The target was a BON domain-containing protein from Corynebacterium.

Target sequence: MGLFDLLRGSAKPALTQLPDIARHVGVDKLAVHTAEEMVIITGSVQVADIILDAAHNNQAAVVAGPNAQIVLVPTKTDDLPVHDPNNGWLLPLSPALRSAITQRLMPKPCELELTERVGIIIE

Starting minibinder sequence: MLSKEEFEKIKSLLAKKLPGDEFLRYVQIAPGIYVFFYKNAFAYVKINGEEFKISVIRREKEQ

Structure prediction before any mutation:
């Protein structure tokens, strides 16, 4: 038991290395706040464009603002958003979140609850 | 922390945007930024001096 834990412990989890990032985009406005169990993303229309593209292609993407960063990570499960000190907010593109994005997010000013855990405000 | 005057002003503005909805509570999430929770929505409120920027996010209802 201890020896197998040591061997697994020596393999770094994916948290310190991201999957292949299909798109890495700097944006002029991006903020991420938490309110209880919800993560609220605020940004420009450019942010909506990047999120739409990542969801449509089910690919990893980084949205980097002046004071905040989101890493969109395709997942097969409904994982929770996680703040990583090196990469910012890791936002799982779960099937539920992908579906909400592709059906409801538009590249224009809007305010949406995408899932119970993710809200977005495009200005 | 909101003054009584700020709180009542924001609730009055939100009552117009969310007629008939029930206010539950508010929290401060950053300096000058608040979230007001309602039964069927929440409001992101940013205060800049005497100006208020309000974004209302309505909860989705499955049909």
């Amino acid at each position: 038991m201890g020896l197998f834990d040591l061997l697994r412990g020596s393999a770094k989890p994916a948290l310190t290395q991201l999957p292949d990032i299909a798109r890495h985009v700097g944006v002029d406005k991006l903020a991420v706040h938490t309110a209880e169990e919800m993560v609220i993303i605020t940004g420009s229309v450019q942010v909506a464009d990047i999120i739409l593209d990542a969801a449509h292609n089910n690919q990893a993407a980084v949205v980097a603002g002046p004071n905040a960063q989101i890493v969109l990570v395709p997942t097969k499960t409904d994982d929770l958003p996680v703040h990583d000190p090196n990469n910012g907010w890791l936002l799982p593109l779960s099937p539920a979140l992908r579906s909400a994005i592709t059906q409801r997010l538009m590249p224009k000013p809007c305010e949406l609850e995408l899932t119970e855990r993710v809200g977005i405000i495009i200005e | 922390m909101l003054s009584k005057e700020e709180f009542e002003k924001i609730k009055s503005l939100l009552a117009k945007k969310l007629p008939g909805d029930e206010f539950l509570r508010y929290v401060q999430i950053a300096p000058g930024i608040y979230v007001f929770f309602y039964k069927n929505a929440f409001a992101y409120v940013k205060i800049n001096g005497e100006e208020f920027k309000i974004s209302v996010i309505r909860r989705e209802k499955e049909q």

Nothing was measured in the lab: all structures and outcomes here were computed.

The first candidate changed binder isoleucine 57 to arginine, on the fourth strand. Relative to the starting design, this made a poorer predicted binder. Neither version had a reliable placement on the target, so no contact could account for the drop. The start remained the working design.

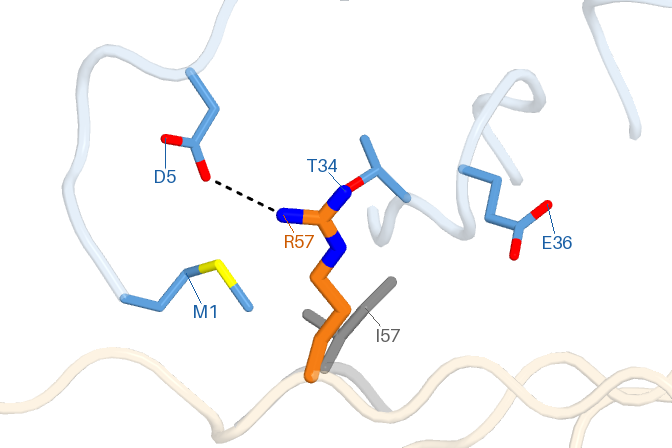
Isoleucine 57 to arginine near target Met1, Asp5, Thr34 and Glu36, with the old binder overlaid on the new pose (old side chain gray, new orange, target residues blue). The close-ups each come from a single predicted structure, whose polar contacts are dashed; a bond that most other predictions lack is treated as absent in the text.

Bearing isoleucine 29 to tryptophan on its first strand and tyrosine 44 to methionine on its third, the binder was predicted to bind less strongly. Its position on the target stayed uncertain, and the effects of the two swaps could not be separated. Both were dropped.

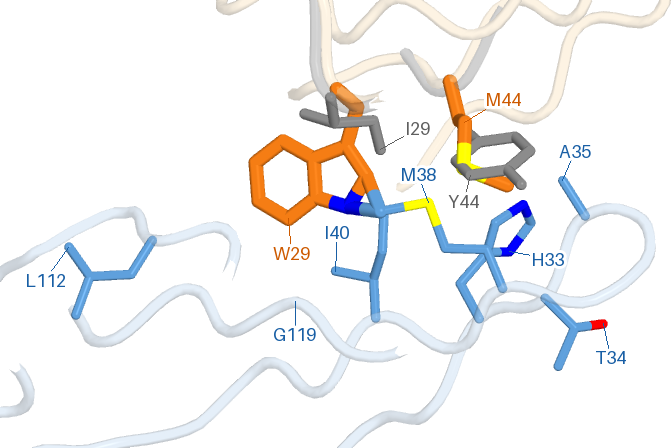
Isoleucine 29 to tryptophan and tyrosine 44 to methionine, old binder overlaid, with target residues including His33, Ala35 and Ile40.

With arginine 25 to alanine and tyrosine 44 to serine swapped in, the binder ended up weaker in the prediction. Shortening these side chains on the first and third strands produced no dependable interface to interpret, and neither swap was kept.

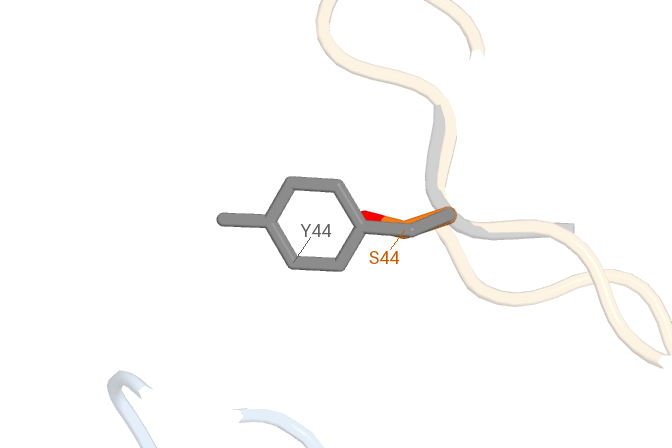
Tyrosine 44 to serine, old binder overlaid, with no target residue close enough to draw.

The candidate with isoleucine 33 to phenylalanine, on the binder's second strand, was a weaker predicted hit than the working design. The binder was as hard to place with the aromatic ring as without it, and Ile33 stayed.

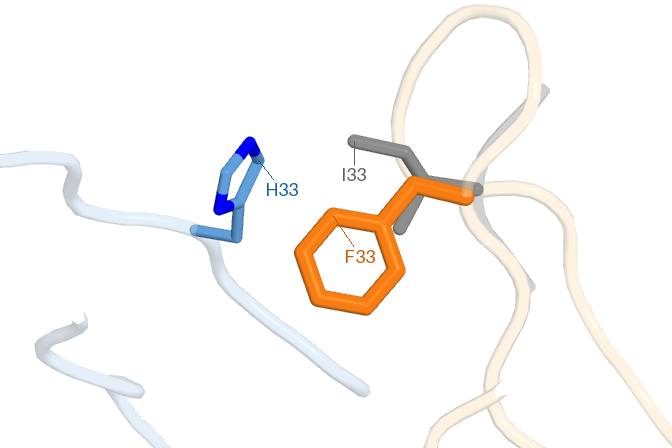
Isoleucine 33 to phenylalanine, with target His33.

Relative to the working design, tyrosine 44 to phenylalanine plus isoleucine 57 to phenylalanine made a poorer binder in the model. One swap removed a hydroxyl and the other added bulk, but without a credible complex neither could be blamed. The pair was discarded.

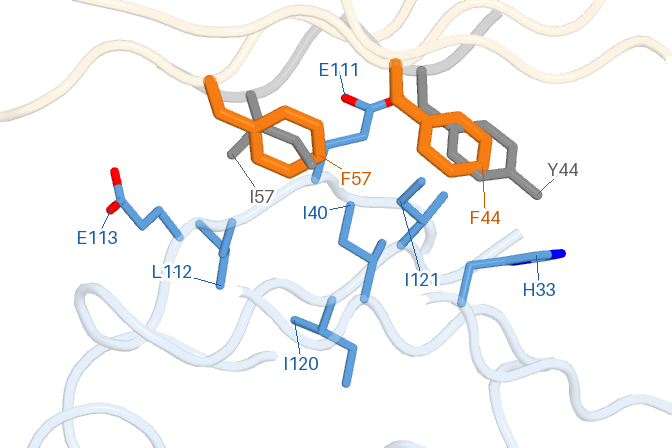
Tyrosine 44 to phenylalanine and isoleucine 57 to phenylalanine, with target residues including Ile40, Leu112 and Ile121.

Carrying lysine 53 to arginine on the fourth strand and arginine 59 to glutamate in the loop beyond it, the binder was expected to bind less strongly. The pair made it more negative, but its placement remained unresolved and offered no explanation. Neither swap went forward.

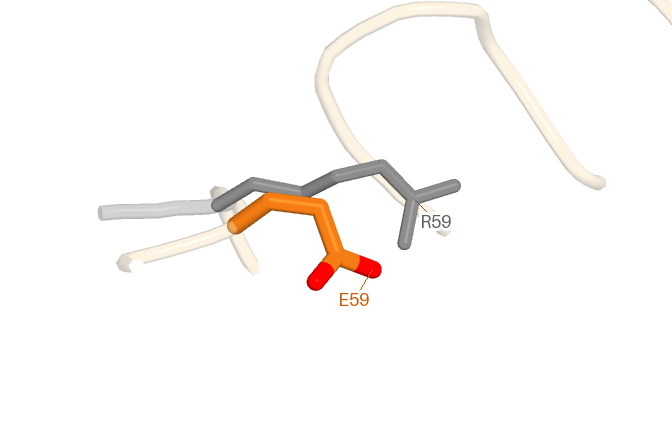
Arginine 59 to glutamate, old binder overlaid, with no target residue within drawing range.

Swapping isoleucine 29 to asparagine left a weaker predicted binder. A polar amide had replaced a hydrophobic strand residue, though there were still no trustworthy contacts to compare. Ile29 was retained.

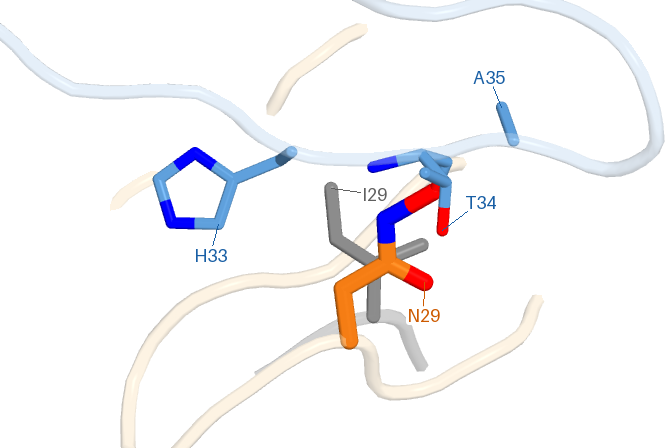
Isoleucine 29 to asparagine, with target His33, Thr34 and Ala35.

The binder with lysine 53 to glutamine was a comparable hit to the working design in the prediction. Removing this charge left the binding arrangement as uncertain as before, and the starting sequence stayed in place.

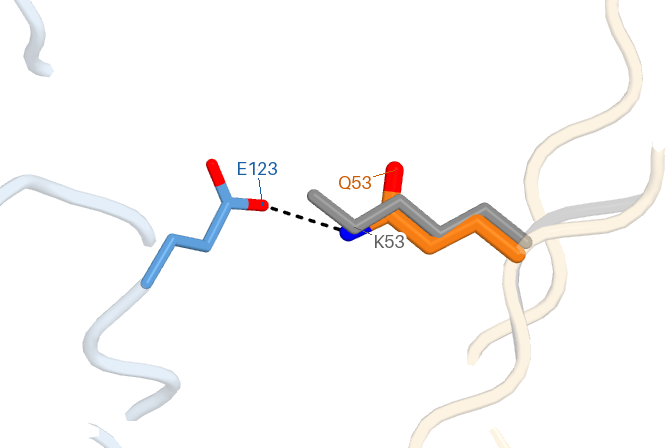
Lysine 53 to glutamine, with target Glu123.

Relative to the working design, tyrosine 44 to lysine made a far better predicted binder. For the first time the complex had a well-defined arrangement, with Lys44 on the binder's third strand hydrogen bonding to target Thr42 and lying against target Ile121. Lysine probably suited this spot because its flexible carbon chain could cover a hydrophobic residue while its amine reached a hydroxyl. Methionine, serine and phenylalanine lacked that combination, although each had been tested alongside another swap. This candidate became the working design.

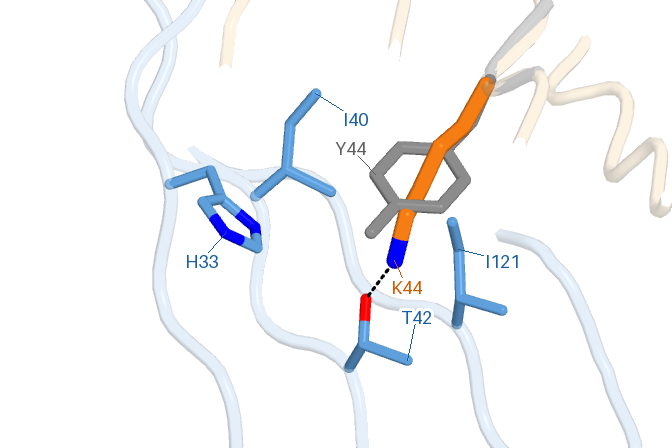
Tyrosine 44 to lysine, with target His33, Ile40, Thr42 and Ile121.

Bearing glutamate 62 to arginine in its C-terminal loop, the binder was modelled to bind more strongly. Neither residue held a persistent contact with the target at this stage, so contacts did not explain the gain. The charge reversal may have suited the glutamate-rich target surface from a distance. Arg62 was carried forward.

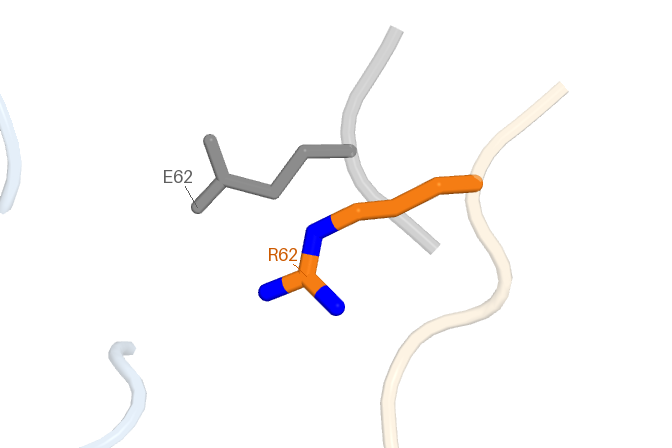
Glutamate 62 to arginine, with no target residue near enough to show.

With serine 55 to histidine swapped in on the fourth strand, the binder ended up stronger by prediction. Ser55 had rested against target Glu111 and Ile121. His55 kept those contacts, reached target Glu123 as well, and hydrogen bonded to both glutamates. Its longer reach and two ring nitrogens probably let it link acidic groups that serine had not. His55 joined the working design.

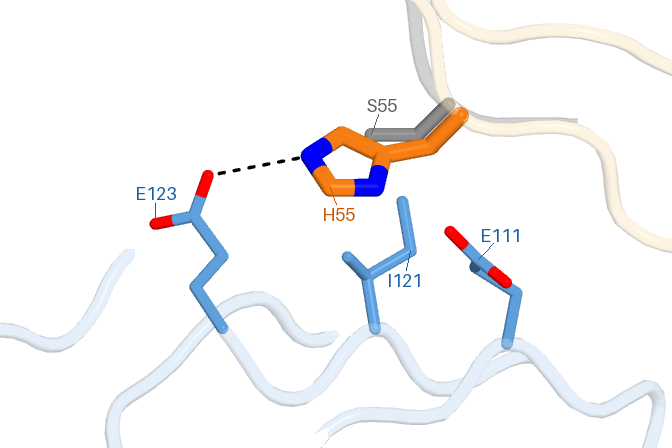
Serine 55 to histidine, with target Glu111, Ile121 and Glu123.

The candidate with histidine 55 to lysine and isoleucine 57 to tyrosine was a far weaker predicted hit. Before the swaps, His55 had linked the two target glutamates and Ile57 had nestled against target Glu111, Leu112, Glu113 and Ile121. Afterwards the binder could no longer be placed reliably. Either swap could have been responsible, and both were dropped.

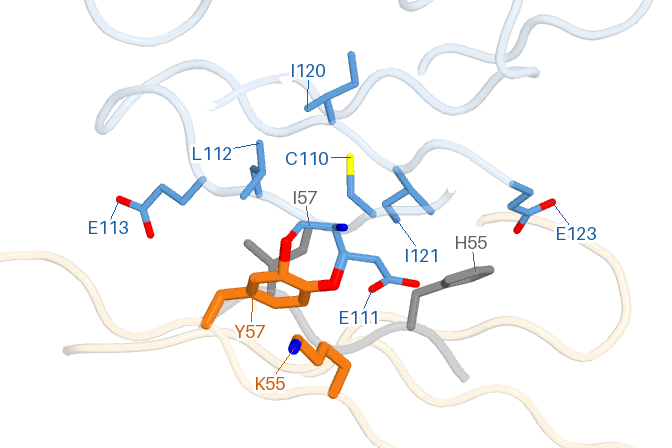
Histidine 55 to lysine and isoleucine 57 to tyrosine, with target residues including Glu111, Leu112, Ile121 and Glu123.

Relative to the working design, isoleucine 57 to asparagine alone made a far poorer binder in the model. The defined complex was lost again. Ile57 had covered target Leu112, Ile121 and parts of the neighboring glutamates, and a polar amide was probably a poor substitute on that largely nonpolar patch. Ile57 stayed.

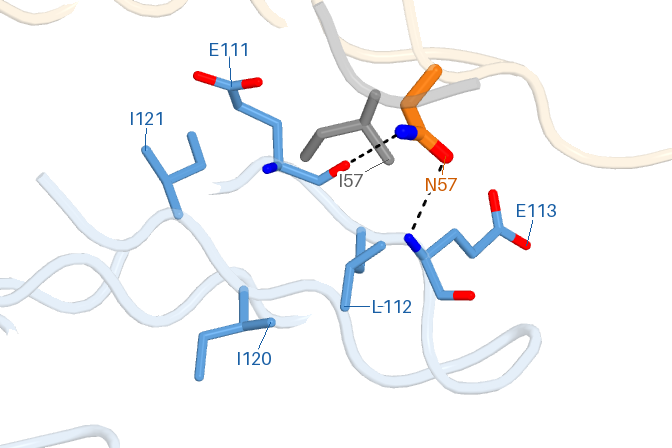
Isoleucine 57 to asparagine, with target Glu111, Leu112, Glu113, Ile120 and Ile121.

Bearing lysine 53 to asparagine, the binder had about the same predicted binding strength. Lys53 had formed a salt bridge with target Glu123, whereas Asn53 only grazed it. The bridge apparently contributed little, perhaps because binder His55 already engaged that glutamate. The working design kept Lys53.

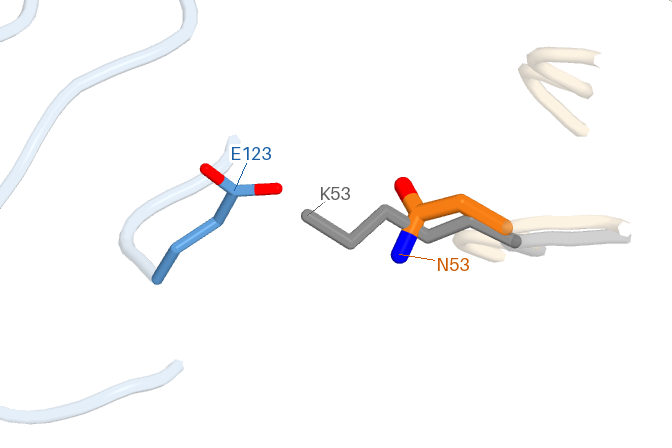
Lysine 53 to asparagine, with target Glu123.

Swapping alanine 30 to valine on the first strand gave a weaker predicted binder. Ala30 had just brushed target His33, and Val30 made no lasting contact. Losing so faint a contact did not clearly explain the drop, though the branched side chain may have shifted the strand. Ala30 was retained.

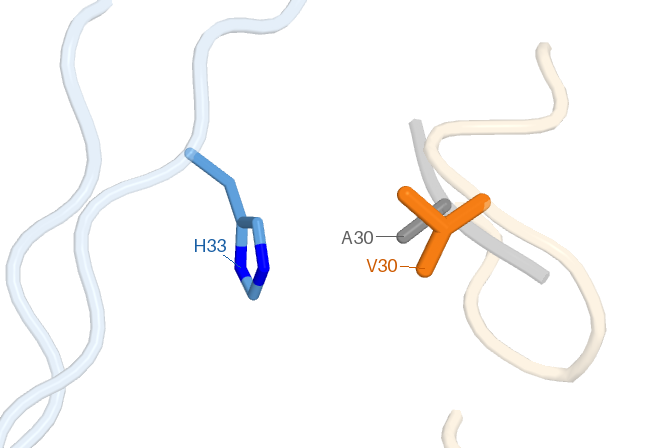
Alanine 30 to valine, with target His33.

The binder with isoleucine 57 to phenylalanine, this time on its own, was a far weaker hit in the prediction. The snug contacts of Ile57 gave way to an uncertain placement. Since phenylalanine is also hydrophobic, the patch around target Leu112 and Ile121 seemed to need a compact shape as well as nonpolar character. That reading also fitted the earlier candidates with arginine, asparagine or tyrosine here. The swap was discarded.

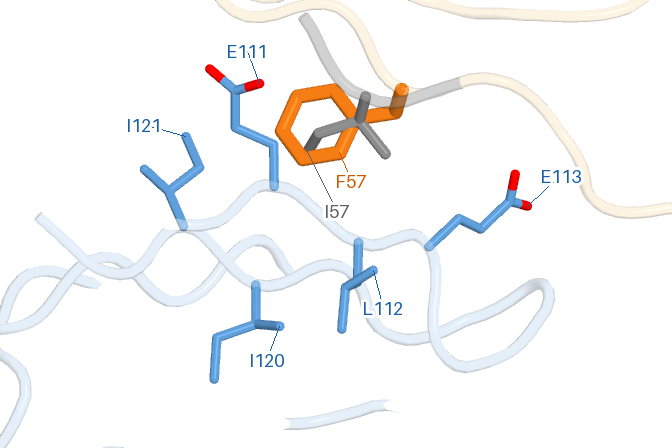
Isoleucine 57 to phenylalanine, with target Glu111, Leu112, Glu113, Ile120 and Ile121.

Relative to the working design, phenylalanine 42 to tyrosine with isoleucine 47 to valine, both on the third strand, made a better predicted binder. Tyr42 lay against target Met38 and Ile40 as Phe42 had, and position 47 had no regular target contact either way. Elsewhere, binder Phe37 gained a contact with target Met38, and binder Ile57 with target Gly119. The binder may have seated more closely, but neither swap could be credited alone. Both entered the working design.

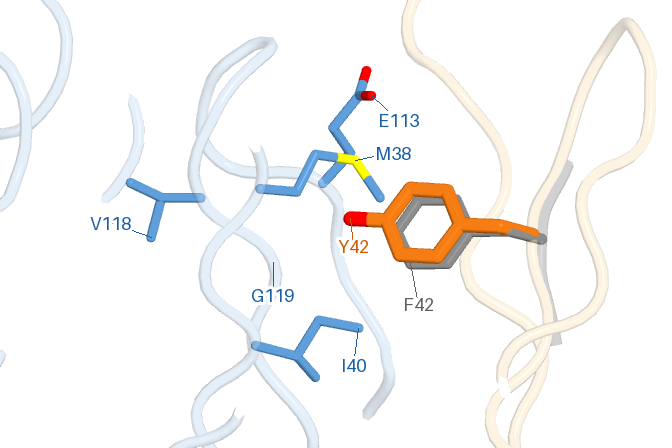
Phenylalanine 42 to tyrosine, with target Met38, Ile40, Glu113, Val118 and Gly119.

Bearing lysine 44 to glutamate, the binder was computed to bind less strongly. Glu44 still touched target Ile121, but the hydrogen bond to target Thr42 disappeared, as did the contact between binder Ile57 and target Gly119. This suggested that lysine's amine mattered beyond the packing of its chain, and a negative charge may also have been unwelcome on this acidic face. Lys44 stayed.

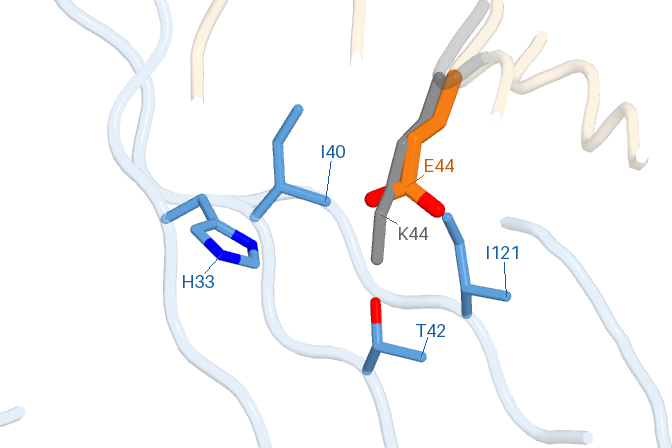
Lysine 44 to glutamate, with target His33, Ile40, Thr42 and Ile121.

With isoleucine 29 to valine swapped in, the binder was predicted to bind much like the working design. Val29 met target His33 and Ala35 just as Ile29 had, and binder Ile33 picked up a contact with target His33. Isoleucine's extra carbon seemed dispensable here, but the swap offered no advantage and was not kept.

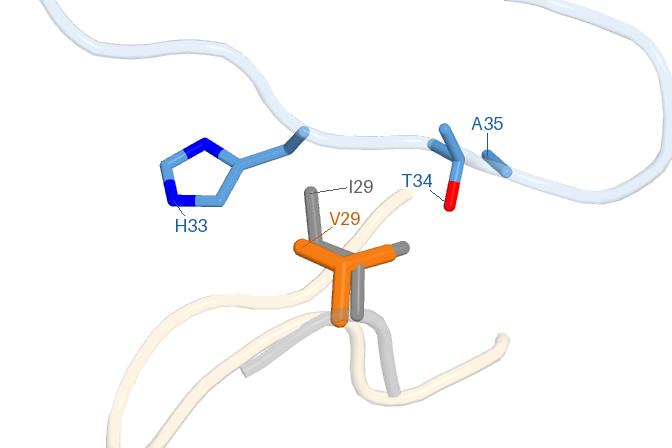
Isoleucine 29 to valine, with target His33, Thr34 and Ala35.

The best design overall carried phenylalanine 42 to tyrosine, tyrosine 44 to lysine, isoleucine 47 to valine, serine 55 to histidine and glutamate 62 to arginine. It was predicted to bind far better than the start, through a well-defined interface.

Final sequence: MLSKEEFEKIKSLLAKKLPGDEFLRYVQIAPGIYVFFYKNAYAKVKVNGEEFKIHVIRREKRQ

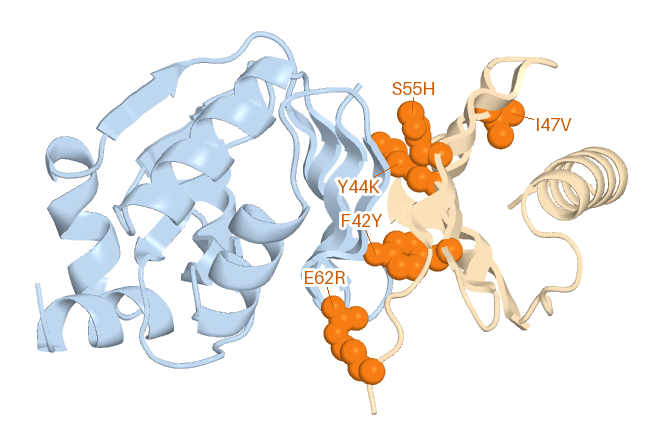
The whole final complex, with the target pale blue, the binder pale orange and side chains that differ from the start as orange spheres.

The predictions favored a binder that covered the hydrophobic residues on the target's strands and met the surrounding glutamates with polar or positive groups. Three binder positions stood out. Position 44 did best as lysine, packing against target Ile121 and hydrogen bonding to Thr42. Position 55 did best as histidine, linking target Glu111 and Glu123. Position 57 needed a compact hydrophobic side chain, isoleucine, against target Leu112, Gly119 and Ile121.

Around these, binder Ile29, Val35 and Phe37 covered target Ala35, with valine serving equally well at 29, while the rings of binder Phe37 and Tyr42 met target Met38, and Tyr42 also met Ile40. In the final model, salt bridges joined binder Arg25 to target Glu36, binder Arg62 to target Glu113, and binder Glu60 to target Arg104, though none of these bridges was tested by a single swap in a defined complex. The one from binder Lys53 to target Glu123 appeared dispensable. The predictions argued against polar or aromatic residues at binder position 57, an acid at 44, valine at 30 and a return to glutamate at 62.